# Side-chain replacements in a nanobody against an HPt domain

The target is an HPt domain-containing protein from Saccharospirillum, possibly one domain of a longer chain. The binder is a nanobody, numbered sequentially rather than by an antibody scheme.

Target sequence: MTADQPDQHLDDAALTDLRDLLEDDFSDLIETFLGDARERYTELVALNQHPEPDAQTVRGTAHSFKGSCLNVGVTRLAQLCRRLEEMANADQLDSVDSLLADIGTELTEVERLLRSQYL

Starting design: QVQLVESGGGLVQAGGSLRLSCAASGSPISILPMGWYRQAPGKQRELVAVILSSGITKYADSVEGRSTISSDNAKNTVYLQLSSLKPEDTAVYYCNALKYDPDAPDGVAAYWGQGTQVTVSS

This is the structural model for those sequences.
Amino acid sequence: MTADQPDQHLDDAALTDLRDLLEDDFSDLIETFLGDARERYTELVALNQHPEPDAQTVRGTAHSFKGSCLNVGVTRLAQLCRRLEEMANADQLDSVDSLLADIGTELTEVERLLRSQYL
Amino acid sequence: QVQLVESGGGLVQAGGSLRLSCAASGSPISILPMGWYRQAPGKQRELVAVILSSGITKYADSVEGRSTISSDNAKNTVYLQLSSLKPEDTAVYYCNALKYDPDAPDGVAAYWGQGTQVTVSS
Repeated sequence: MTADQPDQHLDDAALTDLRDLLEDDFSDLIETFLGDARERYTELVALNQHPEPDAQTVRGTAHSFKGSCLNVGVTRLAQLCRRLEEMANADQLDSVDSLLADIGTELTEVERLLRSQYL
Repeated sequence: QVQLVESGGGLVQAGGSLRLSCAASGSPISILPMGWYRQAPGKQRELVAVILSSGITKYADSVEGRSTISSDNAKNTVYLQLSSLKPEDTAVYYCNALKYDPDAPDGVAAYWGQGTQVTVSS
């Protein structure tokens, strides 16, 4: 637990290990992650605009998004997705606007950092 | 820049059916949440149905069981099948798409068509 720092955007050690392992395939992994992340985020926004909350679908989408982030070392975004998953589990989706905005902001920063530092 | 063009509206008797189409250009619909909204005279626009890029669909209570949203990625078109139509379904129906846009205030830009009129007679 103390090795995880939720204020860190990226786990650089994990990303460096992946780059060394995957070599020429690393950039495809990162572009696939970013494309999937954009789709998951846009789905969460669409779900949040629906007048009736769908906690099961929000939870599943947040869980999947969290998993994708952890697989590549995108740690702060993973933590935000975990918080959304927890709120969905507790059926507390009435006030997710600020958390969803934070997820969107973090995704934008993650894309900028990944492109500048690893692509 | 996503462009959306609705079609398939018209006059139909109560109990009848219609299929609305939304042809999209500028982006593959396979990566966009898409939806149908409607606006009756003097009322606010309301959600009818949503199809997520994952394929998950959601419906407003007022049309659940009487509507089906679907997509055809090869034609880049989203459909809304309406059945058992009632006079209260009379409205202009609008297609909507959401696209990730990091320059938008909330990271997502919304696109709308110009609408197609559905009129259900008694």

Every structure and binding outcome here is computed, not measured.

The starting design sits on a mostly helical surface. CDR1 lies against target E39, T42, E43 and A46. CDR2 hydrogen-bonds to target E43 and extends to H50, D54 and T57, while CDR3 covers target R38, Y41, V45 and L107. Each mutant is made from, and compared with, the best design so far, called the working design.

## 1. P33T and S54R

P33 in CDR1 rests on target T42, E43 and A46, and S54 in CDR2 hydrogen-bonds to E43. The predicted effect of replacing both is weaker binding. T33 only grazes the proline's partners. R54 forms a salt bridge with target E43 and a hydrogen bond to T61, but crowds the positive R40. Poorer fit or charge repulsion could be responsible, and neither replacement can be blamed alone.

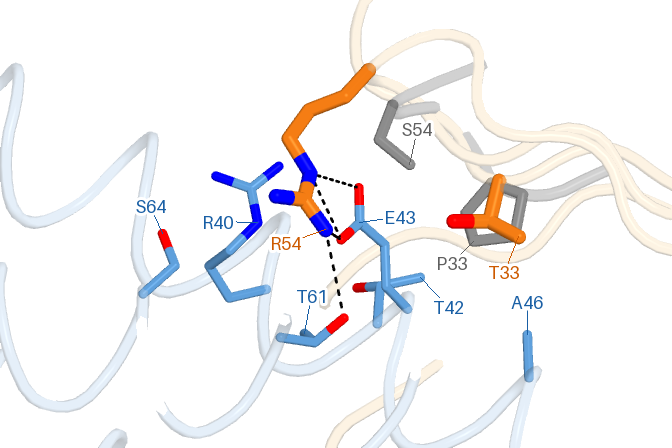
S54R and P33T near target R40, T42, E43, A46 and T61, with old side chains gray, new ones orange and target residues blue. Each close-up shows one of several predicted models, with close polar atoms joined by dashes; the discussion ignores those that don't recur across predictions.

## 2. K58V and A110S

K58 in CDR2 touches target H50 and forms a salt bridge with D54, while A110 in CDR3 has no lasting target contact. With both replacements, the binder is predicted to hold the target more tightly. V58 lies against target D54, and S110 makes no stable contact. The salt bridge appears dispensable, though the gain cannot be assigned to either change. Both enter the working design.

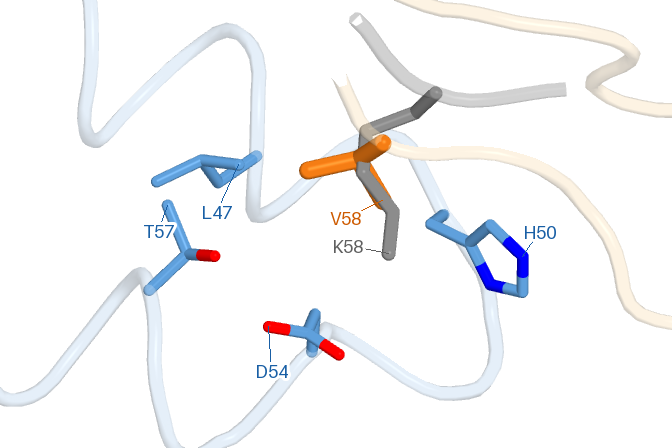
K58V beside target L47, H50, D54 and T57.

## 3. Y100P

Y100 in CDR3 lies against target R38, Y41 and L107. Proline here seems highly unfavorable to predicted binding. No reliable bound arrangement emerges. Proline removes the broad aromatic surface and restricts the backbone, and either could unseat the loop.

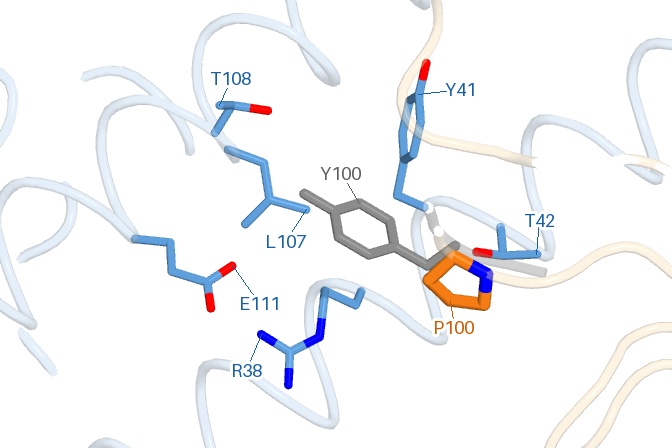
Y100P with target R38, Y41, T42, L107, T108 and E111.

## 4. L52R

L52 in CDR2 contacts target E43 and L47. Modelled engagement of the target wanes sharply with L52R. The mutant cannot be placed on the target with confidence. Despite the nearby glutamate, a long charged side chain probably fits badly where leucine meets leucine.

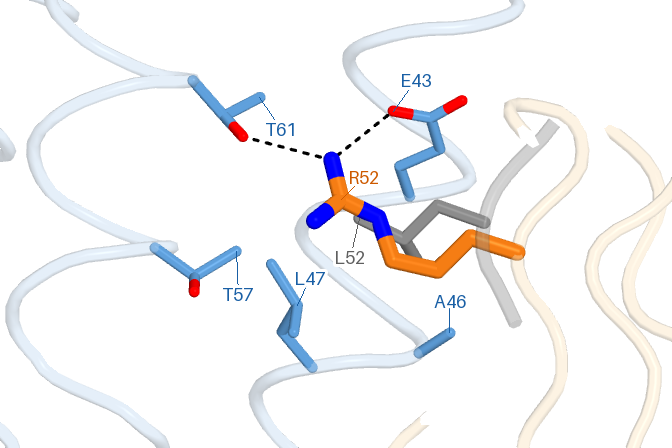
L52R among target E43, A46, L47, T57 and T61.

## 5. N96S

N96, at the base of CDR3, just brushes target Q49. The effect of N96S on predicted binding is negative. Serine keeps no stable target contact, which suggests that it is too short and that even this light touch is useful.

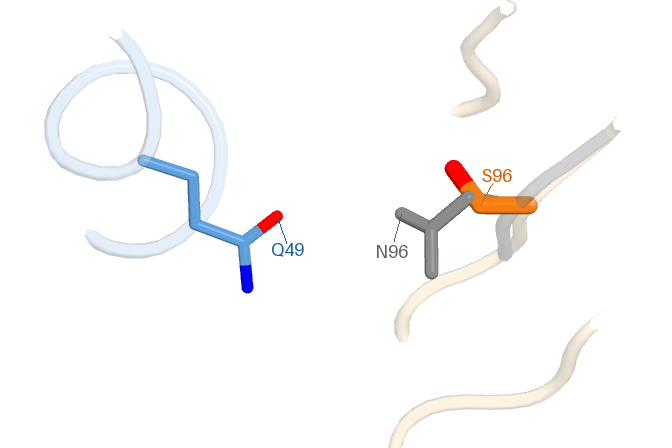
N96S near target Q49.

## 6. V108L

V108 in CDR3 sits against target Y41, T42 and V45. The expected effect of V108L is much weaker binding. The modelling yields no dependable complex. Leucine is longer and branches farther from the backbone, so it may overfill a snug site.

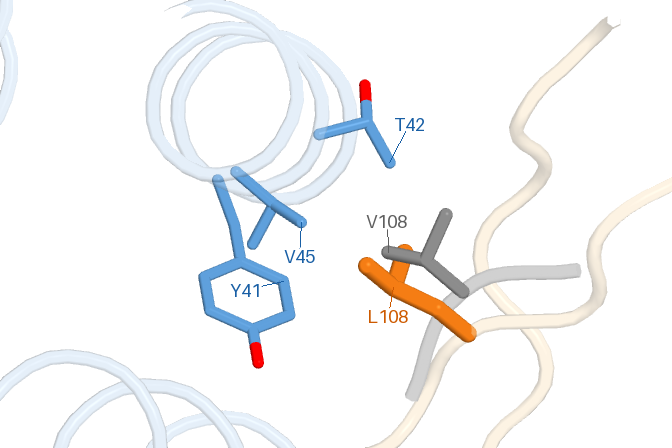
V108L against target Y41, T42 and V45.

## 7. V108I

The same valine, still against target Y41, T42 and V45, now becomes isoleucine. This mutant is predicted to bind more loosely. I108 retains those partners, so the contacts alone do not explain the loss. Isoleucine shares valine's branching, which may make its extra carbon less disruptive than leucine's.

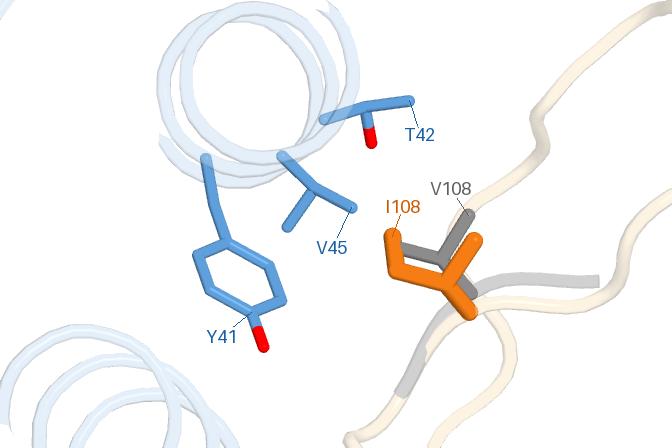
V108I against target Y41, T42 and V45.

## 8. L98R

L98 in CDR3 covers target V45, A46 and Q49. In the working design, L98R appears strongly unfavorable to computed binding. R98 still meets A46 and Q49 but leaves V45. The likely cost is a charge placed on a largely nonpolar patch with no acidic partner.

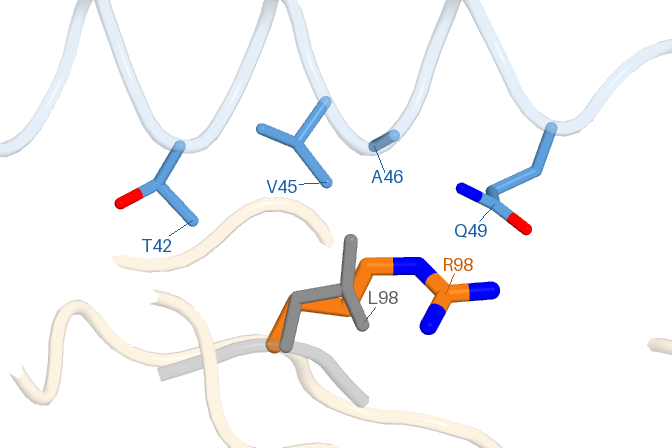
L98R by target T42, V45, A46 and Q49.

## 9. S53R

S53 in CDR2 hydrogen-bonds to target E43. Predicted engagement falls steeply with S53R. Arginine forms a salt bridge with target E39 instead, and the binder's neighboring S54 loses its backbone hydrogen bond to E43. The new ion pair seems a poor trade for the loop's hold on E43.

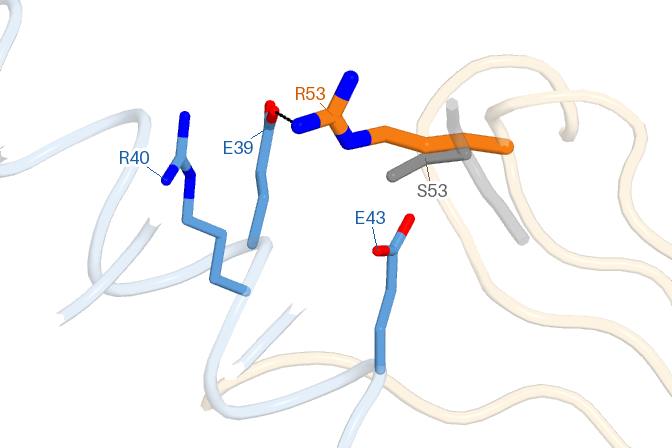
S53R near target E39, R40 and E43.

## 10. L98Y

Tyrosine now replaces the CDR3 leucine that covers target V45, A46 and Q49. The computed effect on binding is roughly neutral, and leucine stays. Like arginine, Y98 keeps A46 and Q49 and gives up V45. This points to arginine's charge, more than its bulk or the lost contact, as its problem.

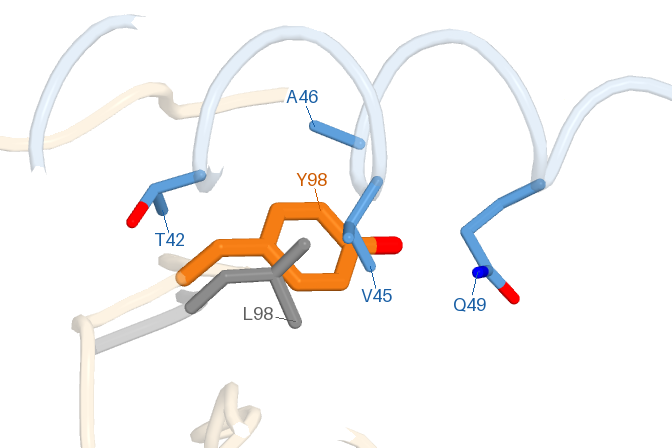
L98Y by target T42, V45, A46 and Q49.

## 11. D106G

D106 in CDR3 hydrogen-bonds to target Y41 through its backbone. The predicted effect of D106G is stronger binding. Glycine keeps that bond, so the contacts offer no explanation. It may let the loop settle more easily, or help by removing a negative charge near an acidic target. G106 joins the working design.

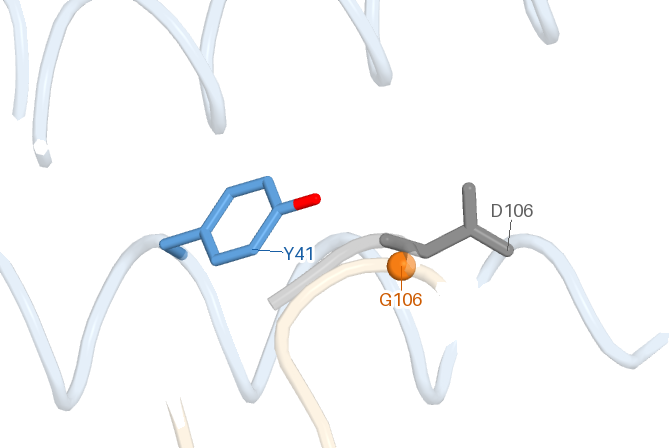
D106G next to target Y41.

## 12. P33F and Y100H

P33 in CDR1 meets target T42, E43 and A46, and Y100 in CDR3 meets R38, Y41 and L107. With both replaced, the binder is expected to bind far more loosely. No trustworthy binding geometry results. Phenylalanine may be too bulky and histidine too small and polar, but their effects cannot be separated.

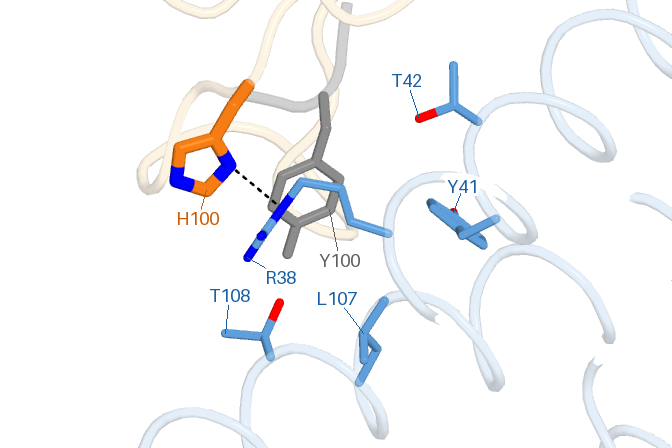
Y100H with target R38, Y41, T42, L107 and T108.

## 13. S53I

S53 in CDR2 hydrogen-bonds to target E43 through both side chain and backbone. S53I appears favorable to predicted binding. Isoleucine keeps the backbone bond and lies along target E39 and E43. Covering the glutamates' carbon stems probably outweighs the lost hydroxyl, and unlike arginine it preserves the hold on E43. I53 is carried forward.

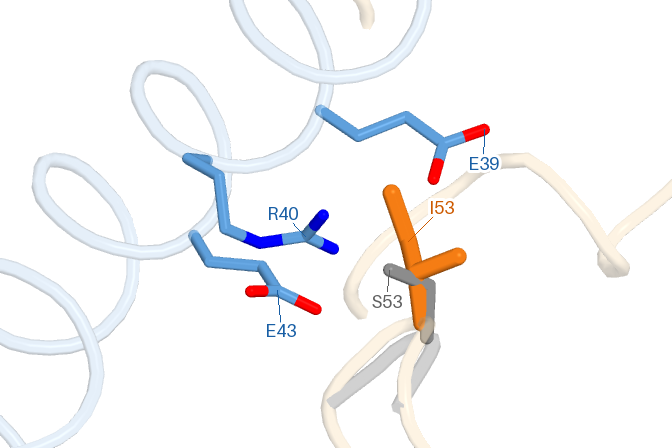
S53I near target E39, R40 and E43.

## 14. V58R

V58 in CDR2 contacts target D54 and T57. Modelled engagement drops markedly with V58R. Arginine touches target H50 and forms a salt bridge with D54, as the original lysine did, but leaves T57. Binder N96 and L98 both lose target Q49, suggesting that the long side chain shifts the binder on the helix.

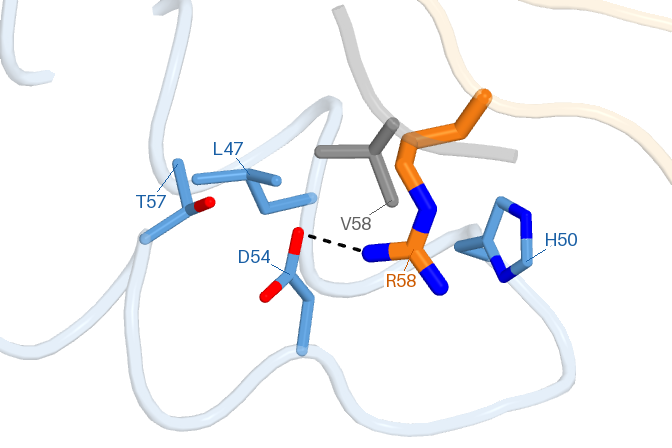
V58R beside target L47, H50, D54 and T57.

## 15. N96H

In the current working design, N96 of CDR3 hydrogen-bonds to target Q49. The effect of N96H on predicted binding is strongly negative. Histidine only skims Q49. Binder L98 also loses Q49, and I56 takes over target T57 from V58. The ring probably cannot reproduce the amide's geometry and disturbs the surrounding fit.

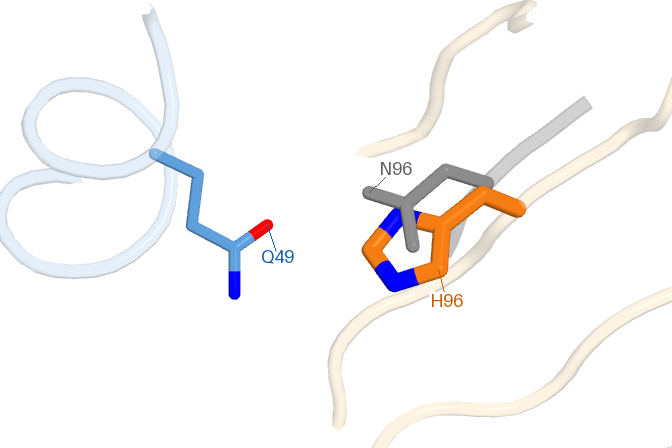
N96H near target Q49.

## The resulting design

The best design overall is mutant 13, carrying S53I, K58V, D106G and A110S. Its interface is modelled with confidence, and it is predicted to bind much better than the starting design.

Final sequence: QVQLVESGGGLVQAGGSLRLSCAASGSPISILPMGWYRQAPGKQRELVAVILISGITVYADSVEGRSTISSDNAKNTVYLQLSSLKPEDTAVYYCNALKYDPDAPGGVASYWGQGTQVTVSS

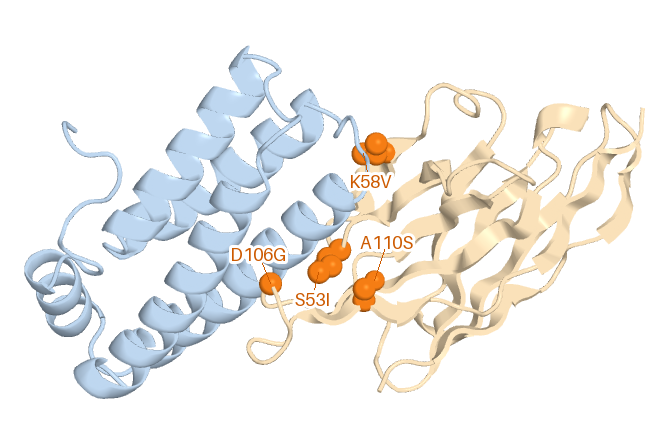
The final complex, with the target pale blue, the binder pale orange and side chains that differ from the start as orange spheres.

## What this target wants from a binder

The predictions favor closely fitted, uncharged side chains along the target helix from R38 to Q49. In CDR3, they favor tyrosine at 100 against target R38, Y41 and L107, and valine, rather than leucine or isoleucine, at 108 against Y41, T42 and V45. Position 98 accepts leucine or tyrosine. Glycine suits 106, where the backbone makes the bond to target Y41, and asparagine suits 96, which joins framework Y37 in hydrogen-bonding to target Q49.

In CDR2, they favor leucine at 52 against target L47, isoleucine at 53 along target E39 and E43, and backbone hydrogen bonds from 53 and 54 to E43. Compact valine does better than arginine at 58. P33 in CDR1 is best kept, although it is only replaced in pairs.

The main thing to avoid is adding arginine to match the target's acidic surface. At binder positions 52, 53, 58 and 98, and at 54 together with P33T, it lowers predicted binding, even where a salt bridge forms.